User: The target is a DUF1801 domain-containing protein from Niabella, possibly just one domain of it, and the binder is a nanobody.

Target sequence: MNTPTIEHFLASYSIPVQQHAALLRQVILRQLPGISEQLDLPAKMIAYSYGPGYAGLVCVLLPSKKGLKLGFNKGPEIPDPEGLLQGTAKTTRYVVIDNQDQITSPGIAKLLAAALEQYKKRRAHLKQS

Starting nanobody: EVQLVESGGGLVQPGGSLRLSCAASGRTDDIFLYGWFRQAPGKGRELVASIDGDDDDTYYPDSVEGRFTISRDNAKRMVYLQMNSLRAEDTAVYYCAAKEGFWGIGGYDYWGQGTQVTVSS

Co-folded model of the target and the binder:
Amino acid sequence: MNTPTIEHFLASYSIPVQQHAALLRQVILRQLPGISEQLDLPAKMIAYSYGPGYAGLVCVLLPSKKGLKLGFNKGPEIPDPEGLLQGTAKTTRYVVIDNQDQITSPGIAKLLAAALEQYKKRRAHLKQS
Amino acid sequence: EVQLVESGGGLVQPGGSLRLSCAASGRTDDIFLYGWFRQAPGKGRELVASIDGDDDDTYYPDSVEGRFTISRDNAKRMVYLQMNSLRAEDTAVYYCAAKEGFWGIGGYDYWGQGTQVTVSS
């Protein structure tokens, strides 16, 4: 059986999740130039990365029956003056997506830009070492 | 921190059934995915089932779909793998795993010690 498309994967979730995910995918791809979008079916997530492994991963979309989350790799390192990030895990944080206005808001765009800047700092550090 | 302890492995005849159990302890509230993996001698680990920690959505690769069923009991903090119609090629060490962080494809954060399943004619 062929690997499903991201749209096929999302089709198993509620209509609001599908609509929010479609919009958020567009925002992510616009804000993170050249980033790769990959379905990780066993982890039930859509991963956004600039390279293989943990070091290249910037963010993920996490659909569920409860809704949609936008997860950030290295979340504690991301500046979050508006307090949008949630979670207590060691390395990750997430934003709960409740509505379309939130997805297109400056807050989400600012978090994505901050995550990109943190990735660039990691990349620059690795090249110097 | 999360600890996972598998049990229920053993010897079984082809066509038989076996149920594996995984006891989860520690800070399990942030686990969004549990999985069962297996590793046969000389092979890499492969995922055979996963279940969402919140809503019990499941995933199976083609090799086991229809024969294996993953389930959870939240009150007991248990994850189960029901294996039916077992075949010799299902012989492997089976591992329970949990994903809290957002690793690359296939990355899980916590692993149990493994339990041996042997299917012999």
């Amino acid at each position: 059986m062929n690997t499903p498309t991201i749209e096929h994967f999302l089709a198993s979730y509620s209509i609001p999740v599908q609509q929010h995910a479609a919009l958020l995918r567009q925002v992510i791809l616009r804000q993170l130039p050249g980033i790769s979008e990959q379905l990780d079916l066993p982890a039930k997530m859509i991963a956004y990365s600039y390279g293989p492994g943990y070091a290249g991963l910037v963010c993920v979309l996490l659909p569920s029956k409860k809704g949609l989350k936008l997860g950030f790799n290295k979340g504690p390192e991301i500046p979050d003056p508006e307090g949008l990030l949630q979670g207590t895990a060691k390395t990750t944080r997430y934003v709960v997506i409740d509505n379309q206005d939130q997805i297109t808001s400056p807050g989400i765009a600012k978090l994505l830009a901050a995550a990109l800047e943190q990735y660039k700092k990691r990349r620059a550090h690795l090249k110097q070492s | 921190e999360v600890q996972l302890v598998e049990s229920g492995g053993g010897l079984v005849q082809p066509g038989g059934s076996l149920r594996l159990s995984c006891a989860a302890s520690g800070r399990t509230d942030d686990i969004f995915l549990y999985g069962w993996f297996r590793q046969a001698p000389g092979k890499g680990r492969e995922l055979v089932a996963s279940i969402d920690g919140d809503d019990d959505d499941t995933y199976y690769p083609d090799s086991v779909e229809g024969r294996f069923t993953i389930s959870r009991d939240n009150a007991k903090r248990m994850v189960y793998l029901q294996m039916n119609s077992l075949r010799a090629e299902d012989t492997a060490v089976y591992y329970c795993a949990a994903k809290e962080g957002f690793w690359g494809i296939g990355g899980y954060d916590y692993w149990g010690q493994g339990t041996q399943v042997t299917v012999s004619s």

What is the site like?

Model: It spans several strands, a short helical stretch and nearby loops. All structures and binding effects here, however believable, are computed rather than measured. Numbering is sequential along each chain, not by an antibody scheme. Replacements are always in the nanobody, and each mutant is compared with the working design, the best so far.

User: If the starting design acquires D30I and F102S, which way does predicted binding move?

Model: Downward, most likely. CDR1 loses a charge and CDR3 an aromatic ring, but neither version docks reliably, so contacts cannot say why.

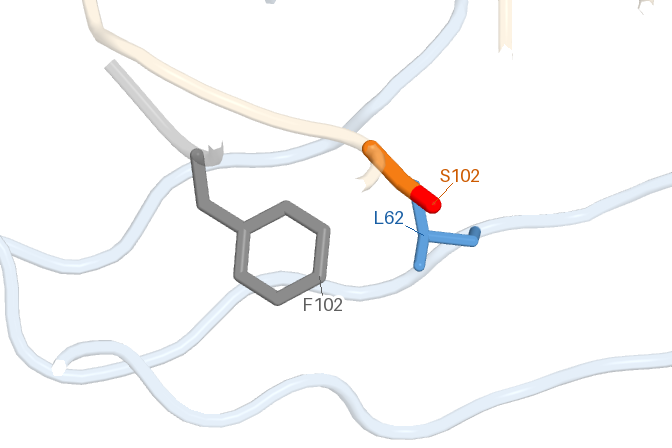
F102S near target L62, with the old binder laid onto the new pose; close-ups show old side chains gray, new ones orange and target residues blue. Throughout, dashed lines are the polar contacts of just the one model drawn; a bond that most other predictions lack is treated as absent in the text.

User: Is the L33M, Y59H, F102M mutant modelled as worse at binding?

Model: Yes, it is predicted to be worse. With one replacement in each CDR, its placement remains too uncertain to interpret.

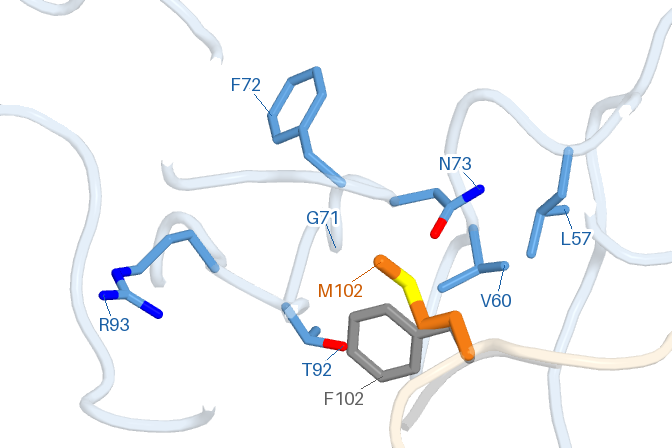
F102M near target V60, F72 and T92.

User: Are D30L, F102W and W103V expected to increase affinity?

Model: No; a decrease is expected. CDR1 becomes greasier and CDR3's tryptophan moves along one position, still without a dependable pose.

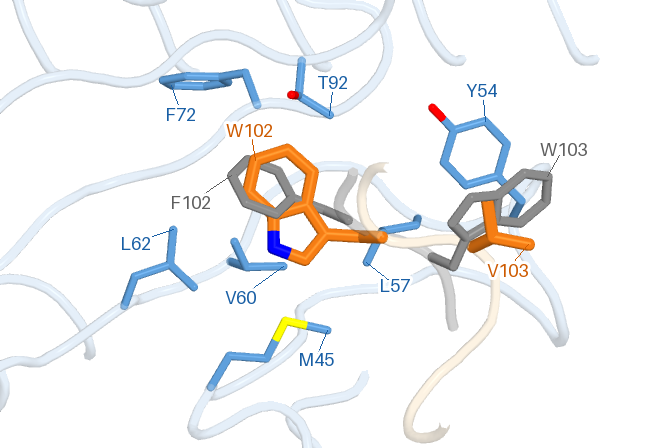
F102W and W103V near target M45, V60 and L62.

User: What comes of Y59K, K99Q and G106Y?

Model: Decline, by prediction. A positive charge moves from CDR3 to CDR2 and a flexible glycine becomes bulky. Docking stays unresolved, so the starting design stands.

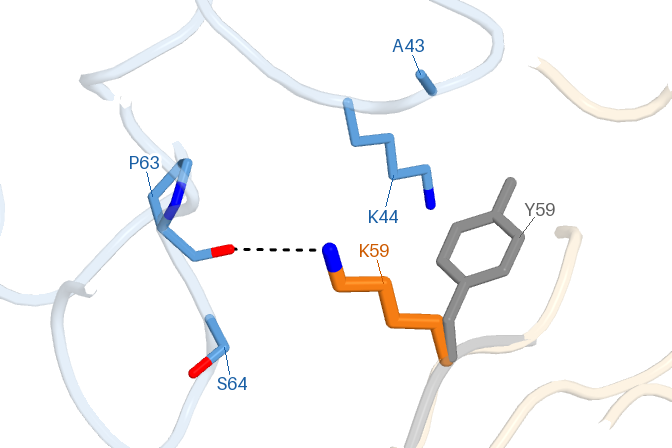
Y59K near target A43 and K44, with the old binder laid onto the new pose.

User: Would D54E, W103K and G104R be expected to raise or lower binding?

Model: Raise it greatly, most likely, and this becomes the working design. A credible pose appears. In CDR2, E54 lies against target G87 and hydrogen-bonds to target T88 and the backbone of T88 and A89, perhaps helped by glutamate's longer reach. In CDR3, K103 finds no lasting partner and R104 only grazes target D40 and M45. The credit cannot be divided among them.

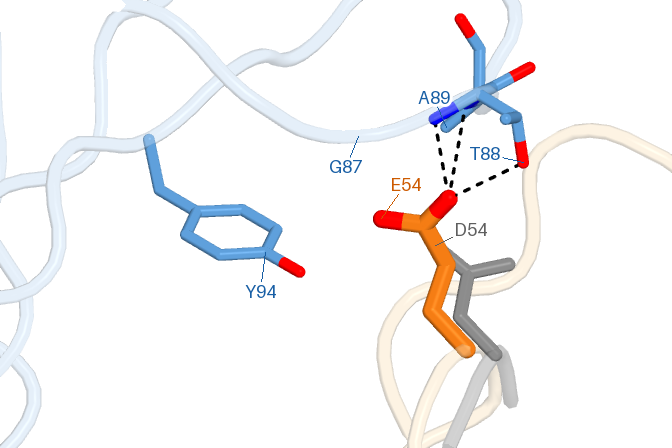
D54E near target G87, T88 and A89, with the old binder laid onto the new pose.

User: Suppose it acquires F32I and I105V. Where does computed binding go?

Model: Upward, most likely, so both are kept. Position 32 in CDR1 trades target L62 for T92. The shorter V105 in CDR3 keeps target Q38 and D40 but releases A47 and L57. Binder D29 gains a backbone hydrogen bond with target K90, suggesting that smaller side chains let CDR1 settle.

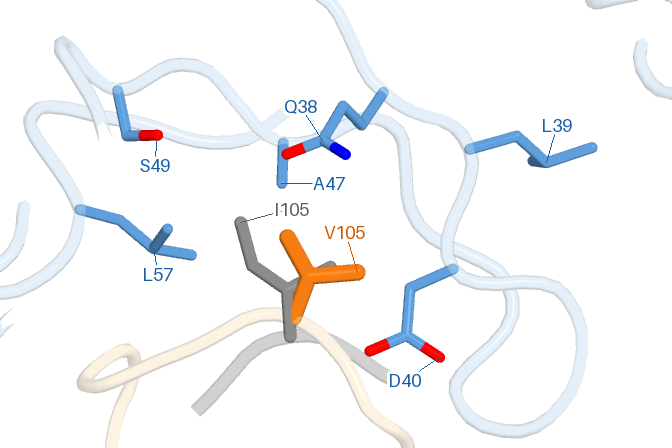
I105V near target Q38, D40, A47 and L57.

User: Is the L33G, E54W mutant expected to bind worse?

Model: Yes, far worse in the prediction. Glycine gives up leucine's contact with target A43. W54 leaves the hydrogen bonds at target T88 and A89 for a patch including L62, K69 and T92. Binder K99 loses its salt bridge to target D40, and D29 its bond to target K90. The new packing apparently cannot repay these losses.

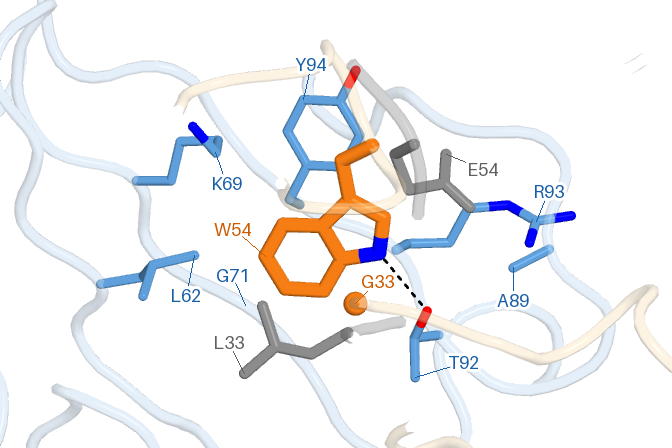
E54W and L33G, with target L62, K69, T92 and Y94.

User: Are D52N and Y59W predicted to increase affinity?

Model: No; essentially no change is expected, and neither is kept. In CDR2, neutral N52 loses the salt bridge to target K69, while W59 still leans on target K44 without tyrosine's hydrogen bond. Both polar links seem dispensable, unless the larger ring compensates.

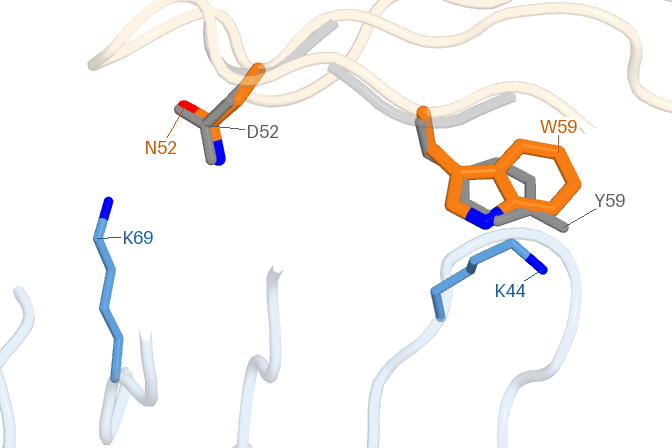
Y59W and D52N near target K44 and K69.

User: A verdict on L33T, D52V and G53V?

Model: Improvement, as modelled, and all three carry forward. The pose shifts. V52 exchanges the salt bridge to target K69 for packing against A43 and K44, which suits a small nonpolar side chain. T33 merely brushes target P42 and A43, where leucine rested on A43, and position 53 still has no stable contact. Binder D29 and D30 gain contact with target A89, and R27 escapes a like-charge encounter with target K90, so the benefit may be partly indirect.

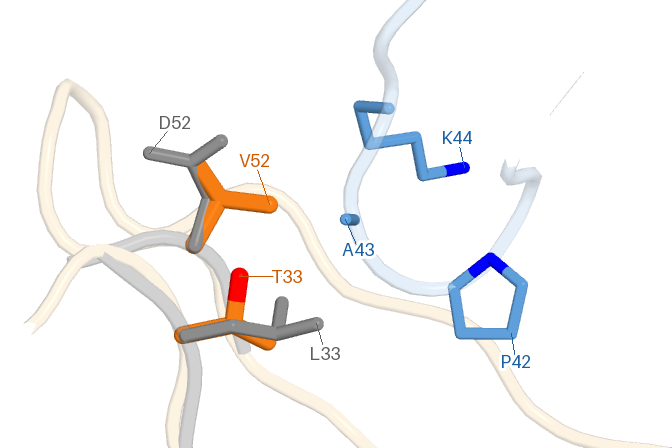
D52V and L33T near target P42, A43 and K44, with the old binder laid onto the new pose.

User: Are G101H and Y108E, both in CDR3, predicted to raise or lower binding?

Model: Lower it sharply, most likely. Histidine presses against target T92, which glycine only skimmed, and E108 loses tyrosine's faint contact with target P42. Binder D29 and D30 lose backbone hydrogen bonds to target K90 and T91, so added bulk may be displacing CDR1.

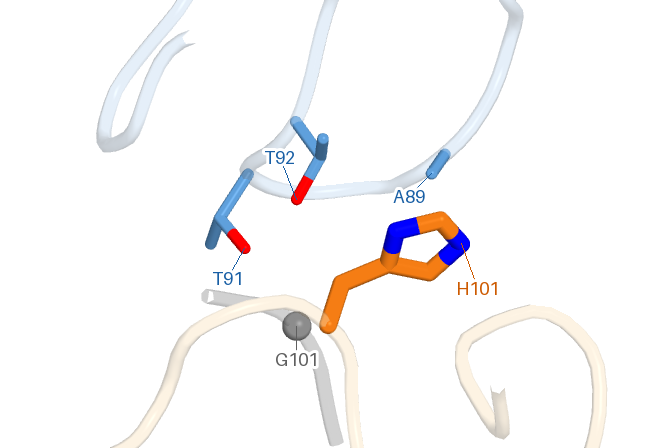
G101H near target A89, T91 and T92.

User: With R27K and G101P, which way does modelled binding move?

Model: Steeply downward, most likely. In CDR1, lysine drops arginine's contact with target K90. Proline only grazes target M45, L57, V60 and T92. Binder D57 gains a salt bridge to target K65, but D30 loses contacts with target K90 and T91. Both replacements of G101 accompany a loosened CDR1, hinting that glycine's size or flexibility matters.

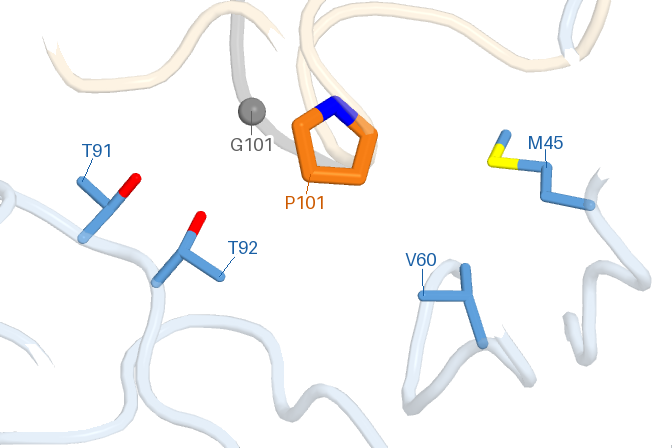
G101P near target M45, V60, T91 and T92.

User: Is the Y59D, F102L mutant expected to be a worse binder?

Model: Yes, much worse by prediction. The pose shifts, and position 59 leaves target L41 and P42 for Y13, S64 and K65. L102 keeps most of phenylalanine's pocket, target V60, G71, F72, N73 and T92, and adds a backbone bond to N73, but loses L62. Reduced nonpolar packing at both positions is a plausible cause.

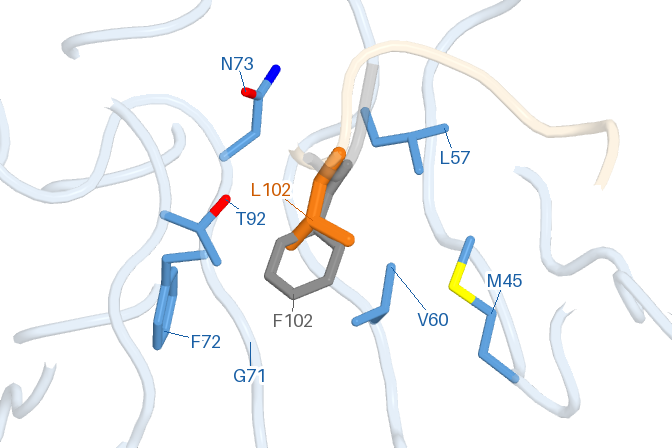
F102L near target V60, F72, N73 and T92.

User: Are D30H, S50I and K99W expected to increase affinity?

Model: No; a large decrease is expected, and the pose becomes unreliable. D30 hydrogen-bonds to target T91 and T92, S50 in CDR2 to the backbone of target P42, and K99 pairs with target D40. Bulkier substitutes probably cannot reproduce these polar links.

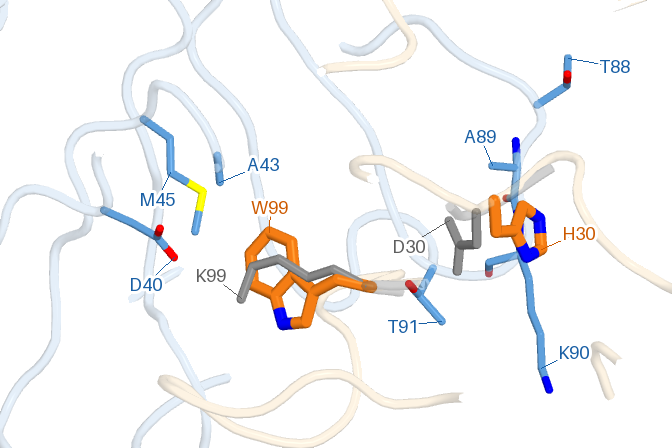
D30H and K99W near target D40, K90 and T91, with the mutant laid onto the earlier design's pose.

User: Sum up I32T, Y59I and K99V.

Model: Decline, a large predicted one. I59 retains target L41 and P42 and adds K44, while T32 loses only a slight touch on target M45. V99 forfeits both the salt bridge to target D40 and contact with A43, making it the likeliest cause, although binder K103 also loses its backbone bond to target L57.

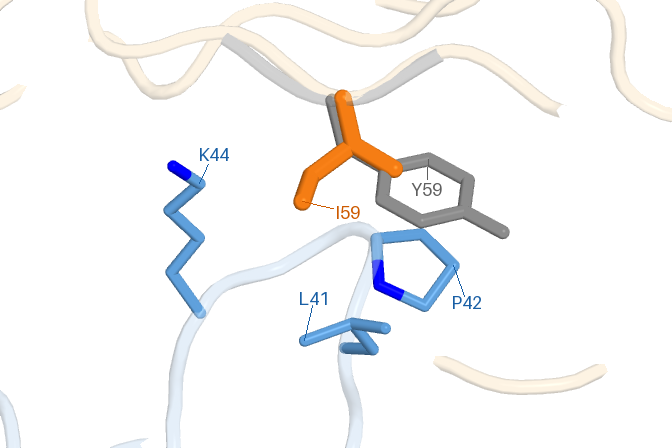
Y59I near target L41, P42 and K44.

User: Would R27D, D29F and F102Q be expected to raise or lower binding?

Model: Lower it, most likely. D27 scarcely reaches target K90 despite the opposite charge. F29 moves from target A89 to T88 and cannot form aspartate's hydrogen bond to the K90 backbone. Q102 hydrogen-bonds to target T92 but loses G71, F72 and N73, seemingly filling the pocket less well. Binder D30 also releases target T91.

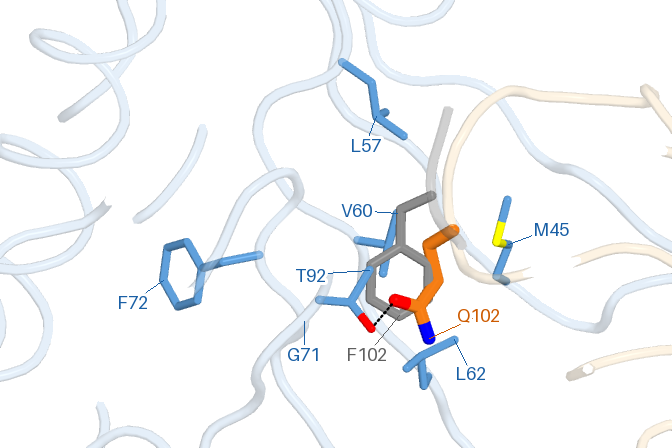
F102Q near target V60, L62, F72 and T92.

User: If the working design takes R27K, V52I and K103R, where does predicted binding head?

Model: Downward, most likely. I52 keeps valine's partners, target A43 and K44. K27 again misses target K90, and R103 loses the backbone bond to target L57, only brushing it and N73. Binder D29 and D30 shed contacts with target A89, T91 and T92, so even conservative swaps appear to unsettle CDR1.

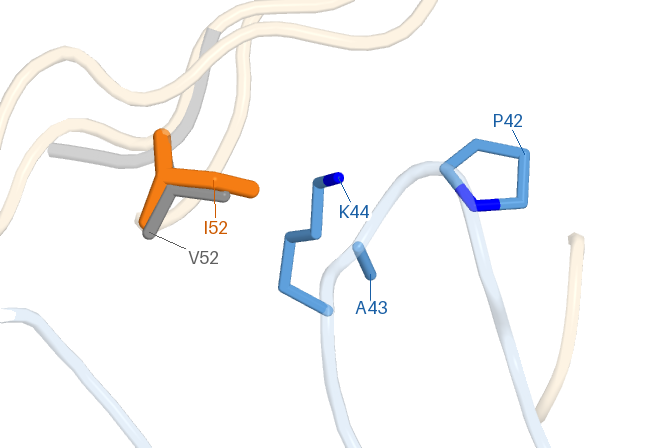
V52I near target P42, A43 and K44.

User: Is the D30S, D55Y, Y108L mutant predicted to bind worse?

Model: Yes, it is computed to be far worse. Short, uncharged S30 loses aspartate's whole network across target A89 to T92, probably the main cost. In CDR2, Y55 keeps target S64 and adds K66 but drops the hydrogen bond to the K65 backbone. L108 no longer reaches target P42.

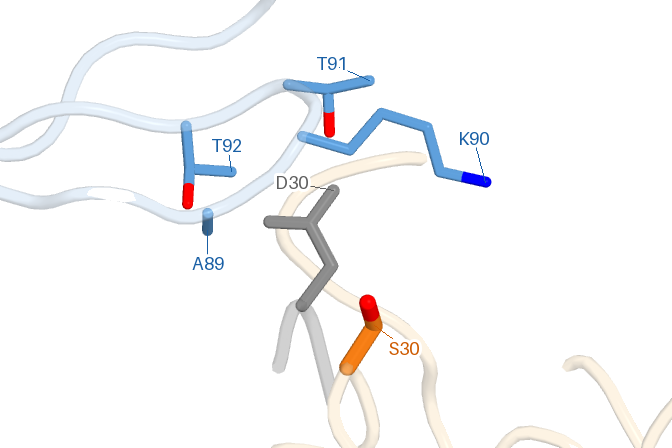
D30S near target A89, K90, T91 and T92.

User: Do I32D, Y59P and F102E increase the computed affinity?

Model: No; a large decrease is expected, with no trustworthy pose left. Acids replace nonpolar side chains facing target M45 and the V60, L62 and F72 pocket, where burying charge would be costly. Proline removes the ring resting on target L41 and P42 and may distort CDR2.

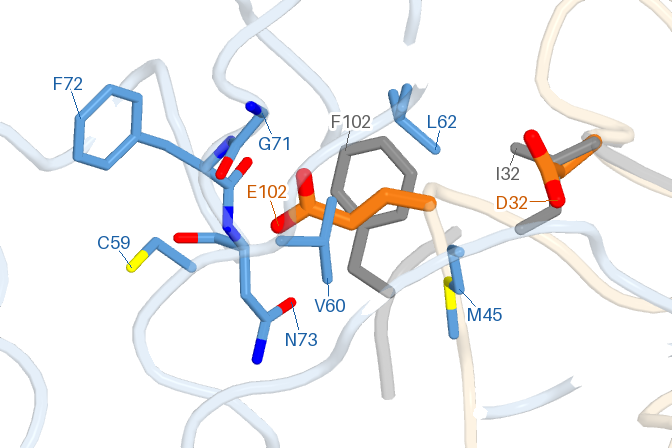
F102E and I32D near target M45, V60 and L62, with the mutant laid onto the earlier design's pose.

User: Which design is best overall?

Model: The one combining F32I, L33T, D52V, G53V, D54E, W103K, G104R and I105V. It has a confident modelled interface and is predicted to bind far better than the start.

Final sequence: EVQLVESGGGLVQPGGSLRLSCAASGRTDDIITYGWFRQAPGKGRELVASIVVEDDDTYYPDSVEGRFTISRDNAKRMVYLQMNSLRAEDTAVYYCAAKEGFKRVGGYDYWGQGTQVTVSS

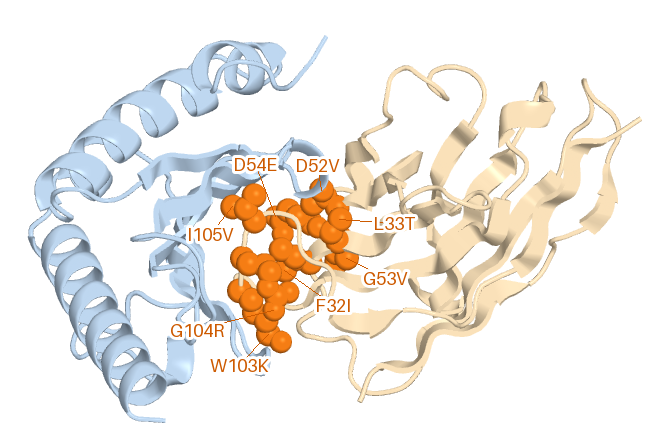
The whole final complex, with the target pale blue, the binder pale orange and side chains that differ from the start as orange spheres.

User: What does this target want from a binder?

Model: The predictions favor three anchors, inferred from grouped replacements: aspartate at binder position 30 to hydrogen-bond with target T91 and T92, lysine at 99 to pair with target D40, and phenylalanine at 102 to fill the pocket around target V60, L62 and F72. Binder R27 and D29 support CDR1 at target K90.

In CDR2, they favor small S50 and V52 and a ring at 59 against target L41 to K44. Acidic E54 and D57 pair with target K69 and K44 in the final pose, while D55 bonds to the target K65 backbone. In CDR3, compact V105 meets target Q38 and D40, and the backbones of K103 and G106 bond to target L57 and D40.

They argue against replacing G101, putting polar or charged groups at 102, and giving up the polar links of 30, 54 and 99 for bulk.